# A nanobody against a CaMKII association-domain protein

The target is a calcium/calmodulin-dependent protein kinase II (CaMKII) association-domain protein from Alphaproteobacteria.

Target sequence: MPTEKIAALLDDWGAALASGDPARIADLYAPDAVLLPTASYQIRLEPGQIRRYFRDIMQRNPSARFMEVHSRVFETVGINSGIYTFTMHRDDGTPFDLVCRFTFVYLLFDEVWKIIEHHSSIMPDQV

Starting nanobody, numbered sequentially along the chain: EVQVVESGGGLVQPGGSLRLSCAASGFSLSGIVESMAWYRQAPGNQHERVAIIGNLGSTDYPDSVKGRFTISRDNAKNTGYLQMNSLKSEDTAVYYCARLVFDLDNLKDYDYWGQGTQVTVSS

This is the structural model for those sequences.
């Protein structure tokens, strides 16, 4: 099913995040992708900015667990919306969780889906 | 400027209960993740963590206090609590609250400690 293919893109993203390789996760983003990250007020508009953001985050050994996913496909555009939980680590190795809402928008480029928009925000009920 | 203040310590008989409070001020709530922990130190001993509550409410306790101590927090008051039941003489110590902050913007840890509050369990 086309929506199942879009949902599966999250598995690739999660694996890339956990890999510790900033180039691997950055390669999932299109050259003109926009990233609105959870952990910065700075919007990332260029591949180098996206790669550096993930390099910095990866120092905290992040992983993601997808709690809720809603996938839609409109010909060459795919959308994943939902909730994911990040586990990240303090310098002393103590884990902590961060629950966020996400939207990923994908465009199909020559048989490969690339992220063109990614918004991540902290859940409003967290304090 | 961040301030962390413990209260609620005192003298109690064995088997008694006390509730410690940990009030904080000067925190920006935007862009941080916070865990709260209670430590204790008796004279001549190292600090021992006796409770931790994560930013999403998960808790952990060492075996020495599990089932007797309960950590909680009231986010509206920016205050945490340690409920200590069935107190033993071995629980006599200075109790310290630690606010364990991770700043999402700069990806750095910041630990803020209170001054400590004395708990004495004596008949």
């Amino acid at each position: 099913m086309p929506t199942e293919k879009i949902a599966a893109l999250l598995d690739d993203w999660g694996a890339a995040l956990a890999s510790g390789d900033p180039a691997r996760i950055a390669d999932l983003y299109a050259p003109d992708a926009v990233l609105l990250p959870t952990a910065s007020y700075q919007i990332r508009l260029e591949p180098g900015q996206i790669r550096r953001y993930f390099r910095d985050i990866m120092q905290r050994n992040p992983s993601a667990r997808f709690m809720e996913v809603h996938s839609r496909v409109f010909e060459t555009v795919g959308i994943n919306s939902g909730i994911y939980t990040f586990t990240m680590h303090r310098d002393d190795g103590t884990p902590f969780d961060l629950v966020c809402r996400f939207t990923f928008v994908y465009l199909l480029f020559d048989e490969v889906w690339k992220i063109i928009e990614h918004h991540s925000s902290i859940m409003p009920d967290q304090v | 400027e961040v301030q962390v203040v413990e209260s609620g310590g005192g003298l109690v008989q064995p088997g008694g209960s006390l509730r410690l409070s940990c009030a904080a001020s000067g925190f920006s709530l935007s862009g941080i993740v916070e865990s709260m922990a209670w430590y204790r130190q008796a004279p001549g001993n190292q600090h021992e963590r006796v409770a931790i509550i994560g930013n999403l409410g998960s808790t952990d306790y060492p075996d020495s206090v599990k089932g007797r101590f309960t950590i909680s927090r009231d986010n509206a008051k920016n205050t945490g609590y340690l409920q200590m039941n069935s107190l033993k003489s071995e629980d006599t110590a200075v109790y310290y609250c630690a606010r364990l902050v991770f700043d999402l913007d700069n990806l750095k840890d910041y630990d803020y400690w209170g001054q400590g509050t004395q708990v004495t369990v004596s008949s």

Every structure and change in binding described here comes from computation, and none is measured.

## CDR3 and the target's arginines

Q: The starting nanobody is our first template. Its F102, in CDR3, rests against target R60 and F96. Is F102E harmful or helpful?

A: Very harmful, the prediction says. No reliable pose emerges, probably because a charged carboxylate is a poor substitute for a nonpolar ring beside F96.

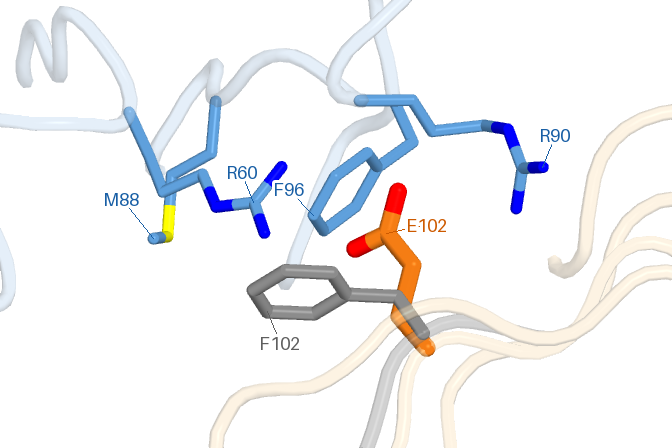
F102E overlaid on the template's pose, with the old side chain gray, the new one orange, and target R60, M88, R90 and F96 blue. Throughout, dashed lines are the polar contacts of just the one model drawn; the text follows the consensus of the predictions, so the two can differ.

Q: D109 in CDR3 forms salt bridges with target R60 and R90, and hydrogen-bonds to the backbone of target D91 despite their like charges. Should D109Y worry us?

A: Yes, binding is predicted to worsen. The placement is uncertain, but tyrosine may be too bulky for this polar site.

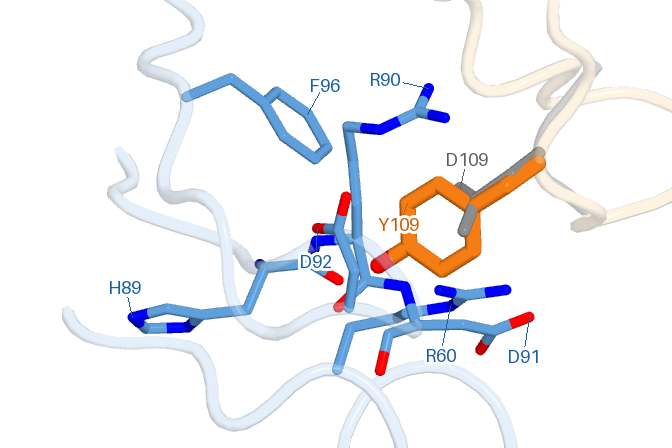
D109Y overlaid on the template's pose, near target R60, R90 and D91.

Q: Y110 in CDR3 only grazes target R90. Would the nanobody bind better or worse after Y110K?

A: Better, by prediction, so K110 joins the template. The lysine has no lasting contact with the target, which leaves the gain unexplained.

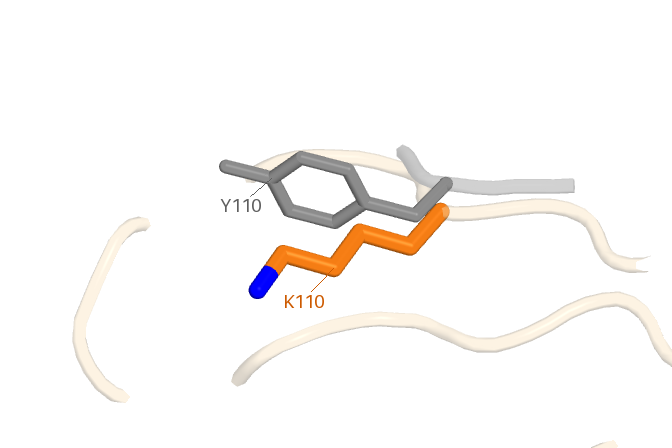
Y110K, with no target residue near enough to draw.

Q: Return to binder D109, paired with target R60 and R90. Would D109Q be expected to raise or lower binding?

A: Neither; predicted binding is similar, and D109 stays. Glutamine gives up both salt bridges but still touches R90 and D91 and keeps the backbone hydrogen bond. Binder F102 also loses touch with target M88. Set beside tyrosine, this suggests that fit matters more here than charge.

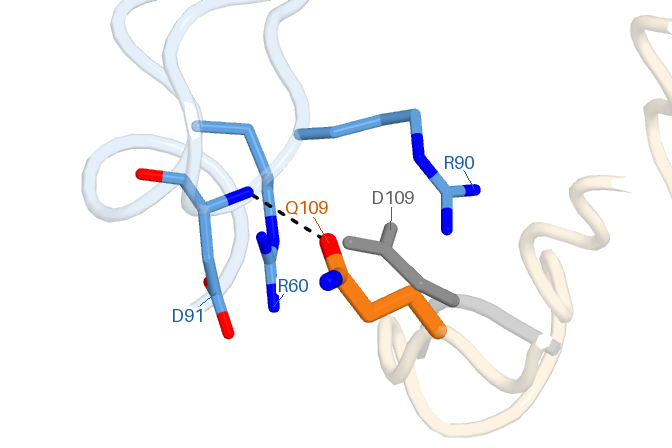
D109Q with target R60, R90 and D91.

## CDR1 and CDR3 around target Y41 and F96

Q: G31 in CDR1 has no consistent partner on the target. Does G31F reduce binding?

A: No, modelled binding holds. The new ring reaches target Y41 without evident benefit, and the template keeps glycine.

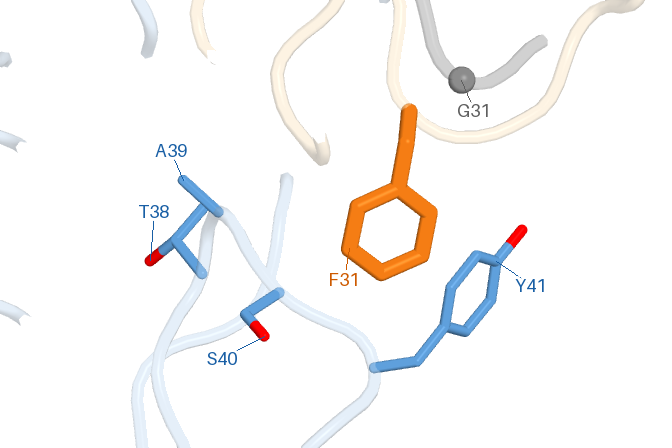
G31F with target T38, A39, S40 and Y41.

Q: In this template, binder F102 touches target R60, M88 and F96. Is F102I a gain, a loss or neutral?

A: A predicted loss. Isoleucine keeps F96 but trades R60 and M88 for target R90, while binder L107 moves from target D56 toward A39 and M88. A branched side chain seemingly cannot fill the space as a flat ring does.

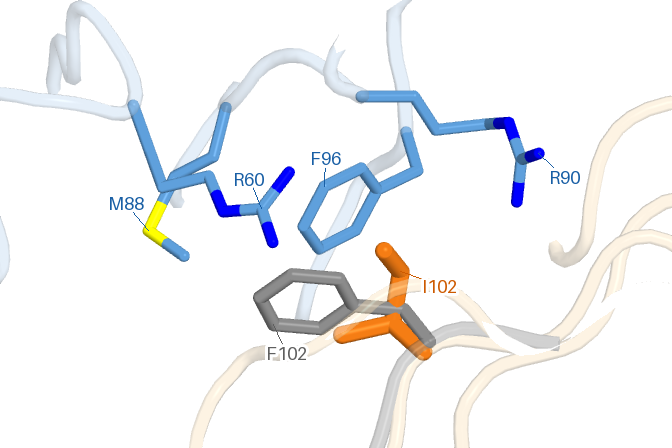
F102I with target R60, M88, R90 and F96.

Q: D105 in CDR3 lies against target Y41. Does D105W hurt or help?

A: It is predicted to help, and W105 enters the template. The partner is still Y41, but a broad indole probably offers that ring more nonpolar surface than a small carboxylate can.

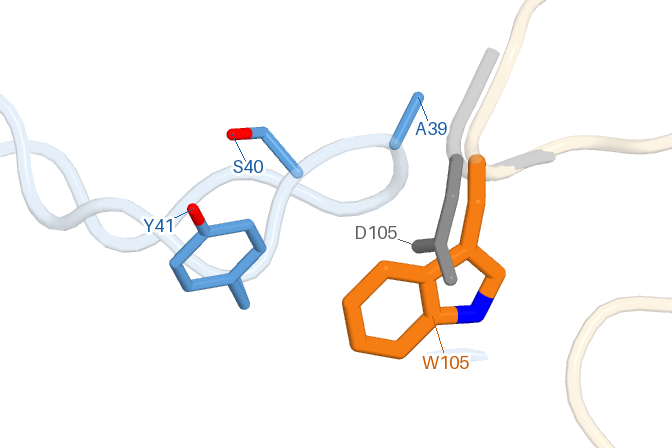
D105W with target A39, S40 and Y41.

## Along the CDR3 loop

Q: Binder F102 meets target R60 and F96, while binder L104 nestles among target A39, L98 and I122. Is F102W with L104D cause for concern?

A: Yes, predicted binding falls sharply, and the design has no dependable pose. An oversized ring or a charge among nonpolar residues could be responsible; the two swaps cannot be separated.

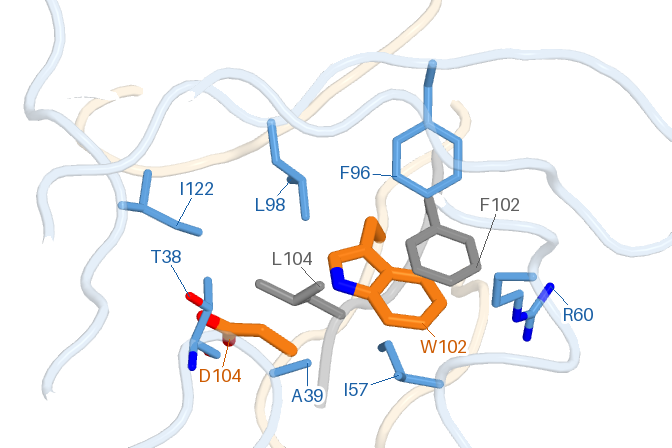
F102W and L104D with target A39, R60, F96, L98 and I122.

Q: Binder L107 leans on target helix residues D56 and I57, with a backbone hydrogen bond to R60. Binder D111 forms a salt bridge with target R90. Is binding better or worse after L107E plus D111K?

A: Far worse, as computed, with no trustworthy pose. Each swap could bring like charges together, E107 with D56 and K111 with R90, though neither is tested alone.

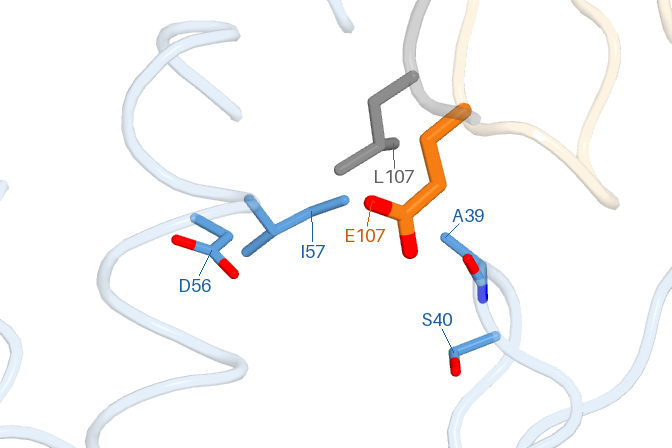
L107E with target A39, S40, D56 and I57.

Q: L100 in CDR3 just brushes target R90. Relative to the template, would L100K raise or lower binding?

A: Lower it, the prediction says. Yet lysine forms a salt bridge with target D92, lies against R90 and makes a backbone hydrogen bond to it. These contacts do not explain the loss, though holding a positive charge beside arginine may be costly.

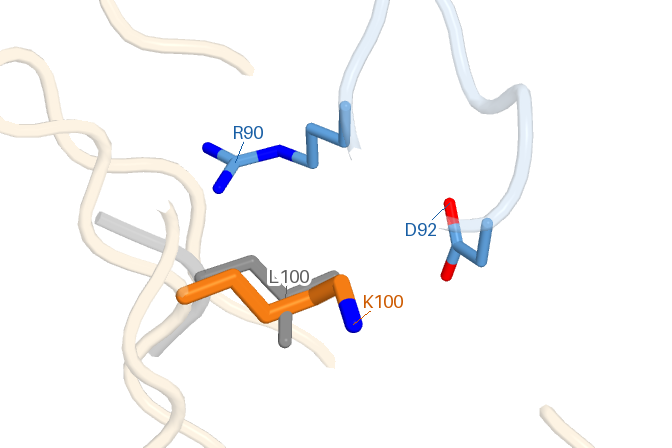
L100K with target R90 and D92.

Q: F102Y adds a hydroxyl to the binder ring that meets target R60 and F96. Does it reduce binding?

A: Yes, the predicted drop is large. Tyrosine keeps both partners, but binder L107 loses target I57, and binder D109 no longer packs against target D91. The hydroxyl may fit poorly and displace the loop.

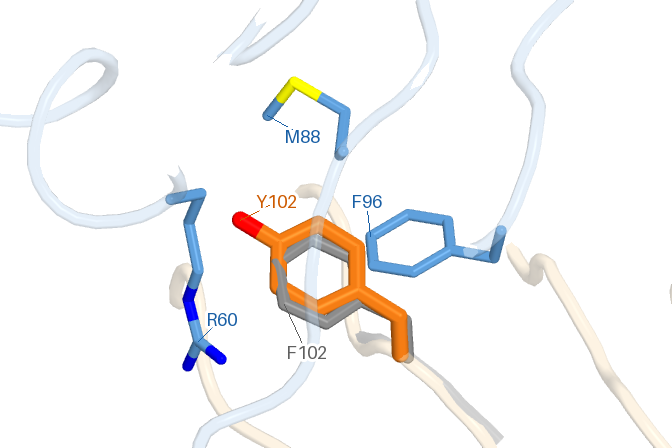
F102Y with target R60, M88 and F96.

Q: Now combine F102Y, at target R60 and F96, with L107R, replacing the leucine against target D56 and I57. Gain, loss or neutral?

A: A predicted loss against the template. Y102 retains its partners. R107 keeps the backbone bond to R60, touches target A39 and forms a salt bridge with D56, but sits near the positive target R44. Binder D109 loses its salt bridge to target R90 and its packing against D91. Since F102Y does badly alone, we cannot assume the arginine is at fault.

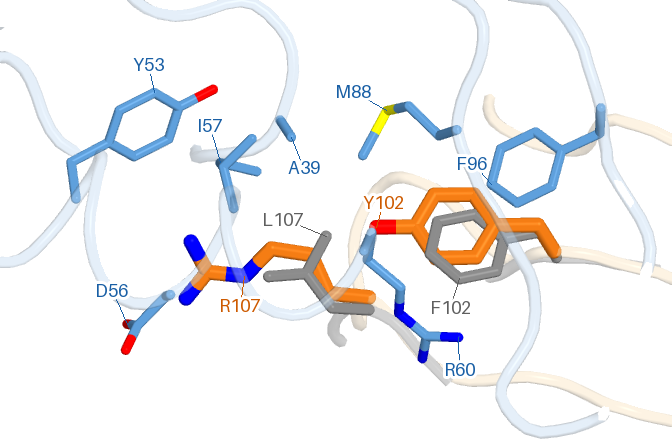
F102Y and L107R with target A39, D56, I57, R60 and F96.

Q: F102V puts a small branched side chain where the binder's ring meets target R60 and F96. Harmful or helpful?

A: Harmful, as modelled. Valine touches target R90 and F96, binder L104 loses target A39 and I122, and binder D109 loses its R90 salt bridge. As with isoleucine, being nonpolar seems insufficient without the ring's shape.

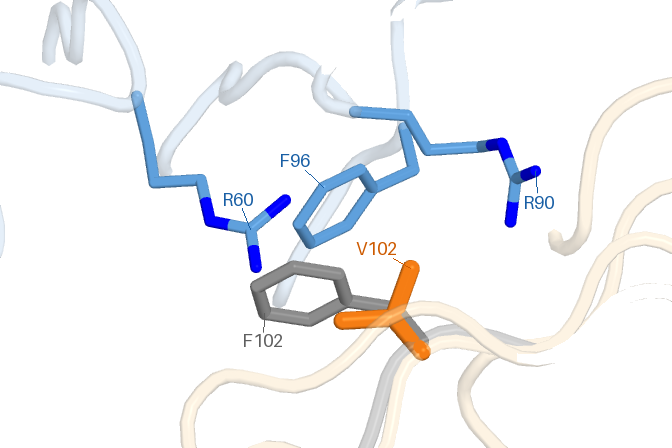
F102V with target R60, R90 and F96.

## The three CDRs and the target's strands

Q: L56 in CDR2 sits against target D97 and V99. Should we worry about L56T?

A: No, predicted binding is about the same, and L56 stays. Threonine only skims D97, so the leucine's contacts probably contribute little.

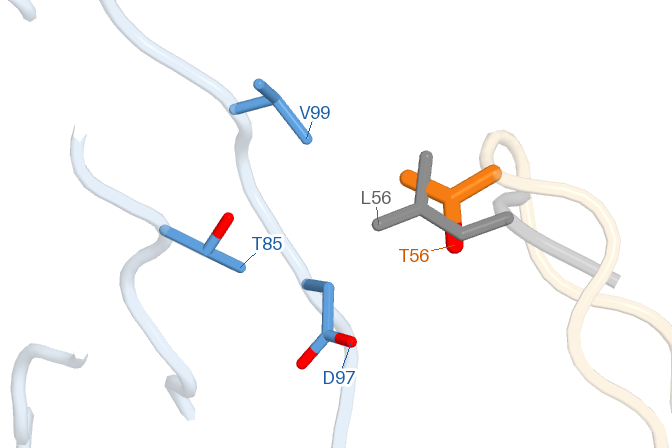
L56T with target T85, D97 and V99.

Q: In CDR1, G31 has no stable target contact and S35 scarcely reaches target F96. Is binding better or worse with G31F and S35M together?

A: Better, by prediction, and both enter the template. M35 lies against target R90 and F96, while F31 takes over target A39 and I122 from binder L104. Methionine's longer nonpolar side chain may help, since G31F alone is neutral on an earlier template. However, F31 sits differently here, so the credit belongs to the pair.

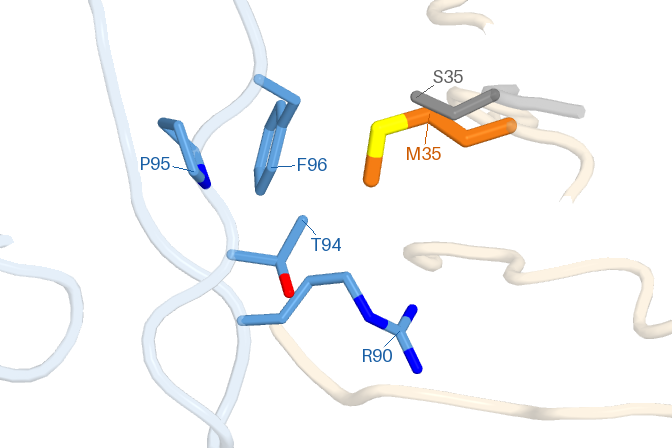
S35M with target R90, T94, P95 and F96.

Q: K110 in CDR3 still has no firm contact with the target. Does reverting it, with K110Y, reduce binding?

A: No, computed binding holds, and the template keeps K110. Tyrosine again grazes target R90. Lysine's earlier advantage does not recur in this setting, and the contacts do not say why.

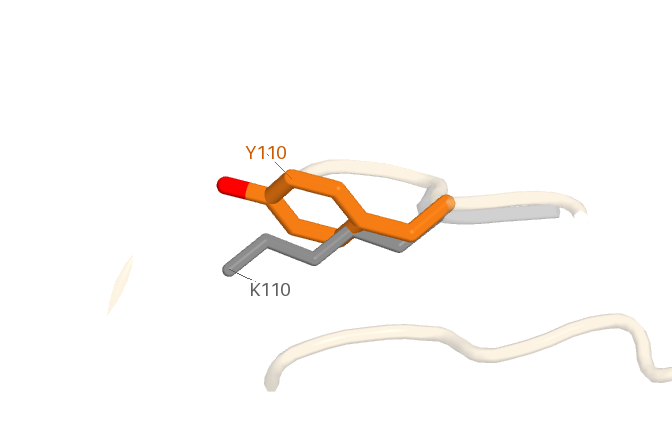
K110Y, with no target residue near enough to draw.

## The whole interface

The best design carries G31F, S35M, D105W and Y110K. It is predicted to bind far better than the start, with moderate confidence in the modelled interface.

Its sequence: EVQVVESGGGLVQPGGSLRLSCAASGFSLSFIVEMMAWYRQAPGNQHERVAIIGNLGSTDYPDSVKGRFTISRDNAKNTGYLQMNSLKSEDTAVYYCARLVFDLWNLKDKDYWGQGTQVTVSS

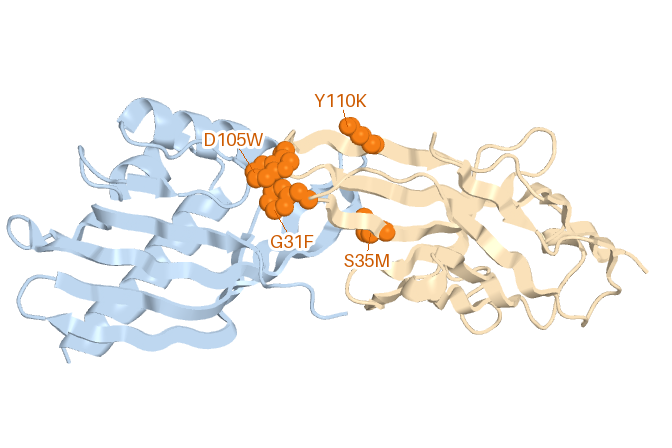
The final complex, with the target pale blue, the binder pale orange, and the side chains changed by G31F, S35M, D105W and Y110K as orange spheres.

What does this target want from a binder? The predictions favor an interface built around CDR3, with phenylalanine at 102 against target R60 and F96, and tryptophan at 105 against the target's A39 to Y41 loop. They also favor F31 and M35 together, which bring nonpolar CDR1 surface to target A39, I122 and F96.

Binder L104, L107 and D111 look worth keeping, facing target L98, I57 and R90 respectively, though the evidence comes only from paired swaps. Binder position 109 accepts aspartate or glutamine, both hydrogen-bonding to the backbone of target D91. Position 56 tolerates threonine, and lysine's benefit at 110 depends on the template.

The predictions disfavor every replacement tried at 102, tyrosine at 109, lysine at 100, and the paired swaps that put charges at 104 or 107. On this surface, a well-fitting side chain appears to count for more than an added salt bridge.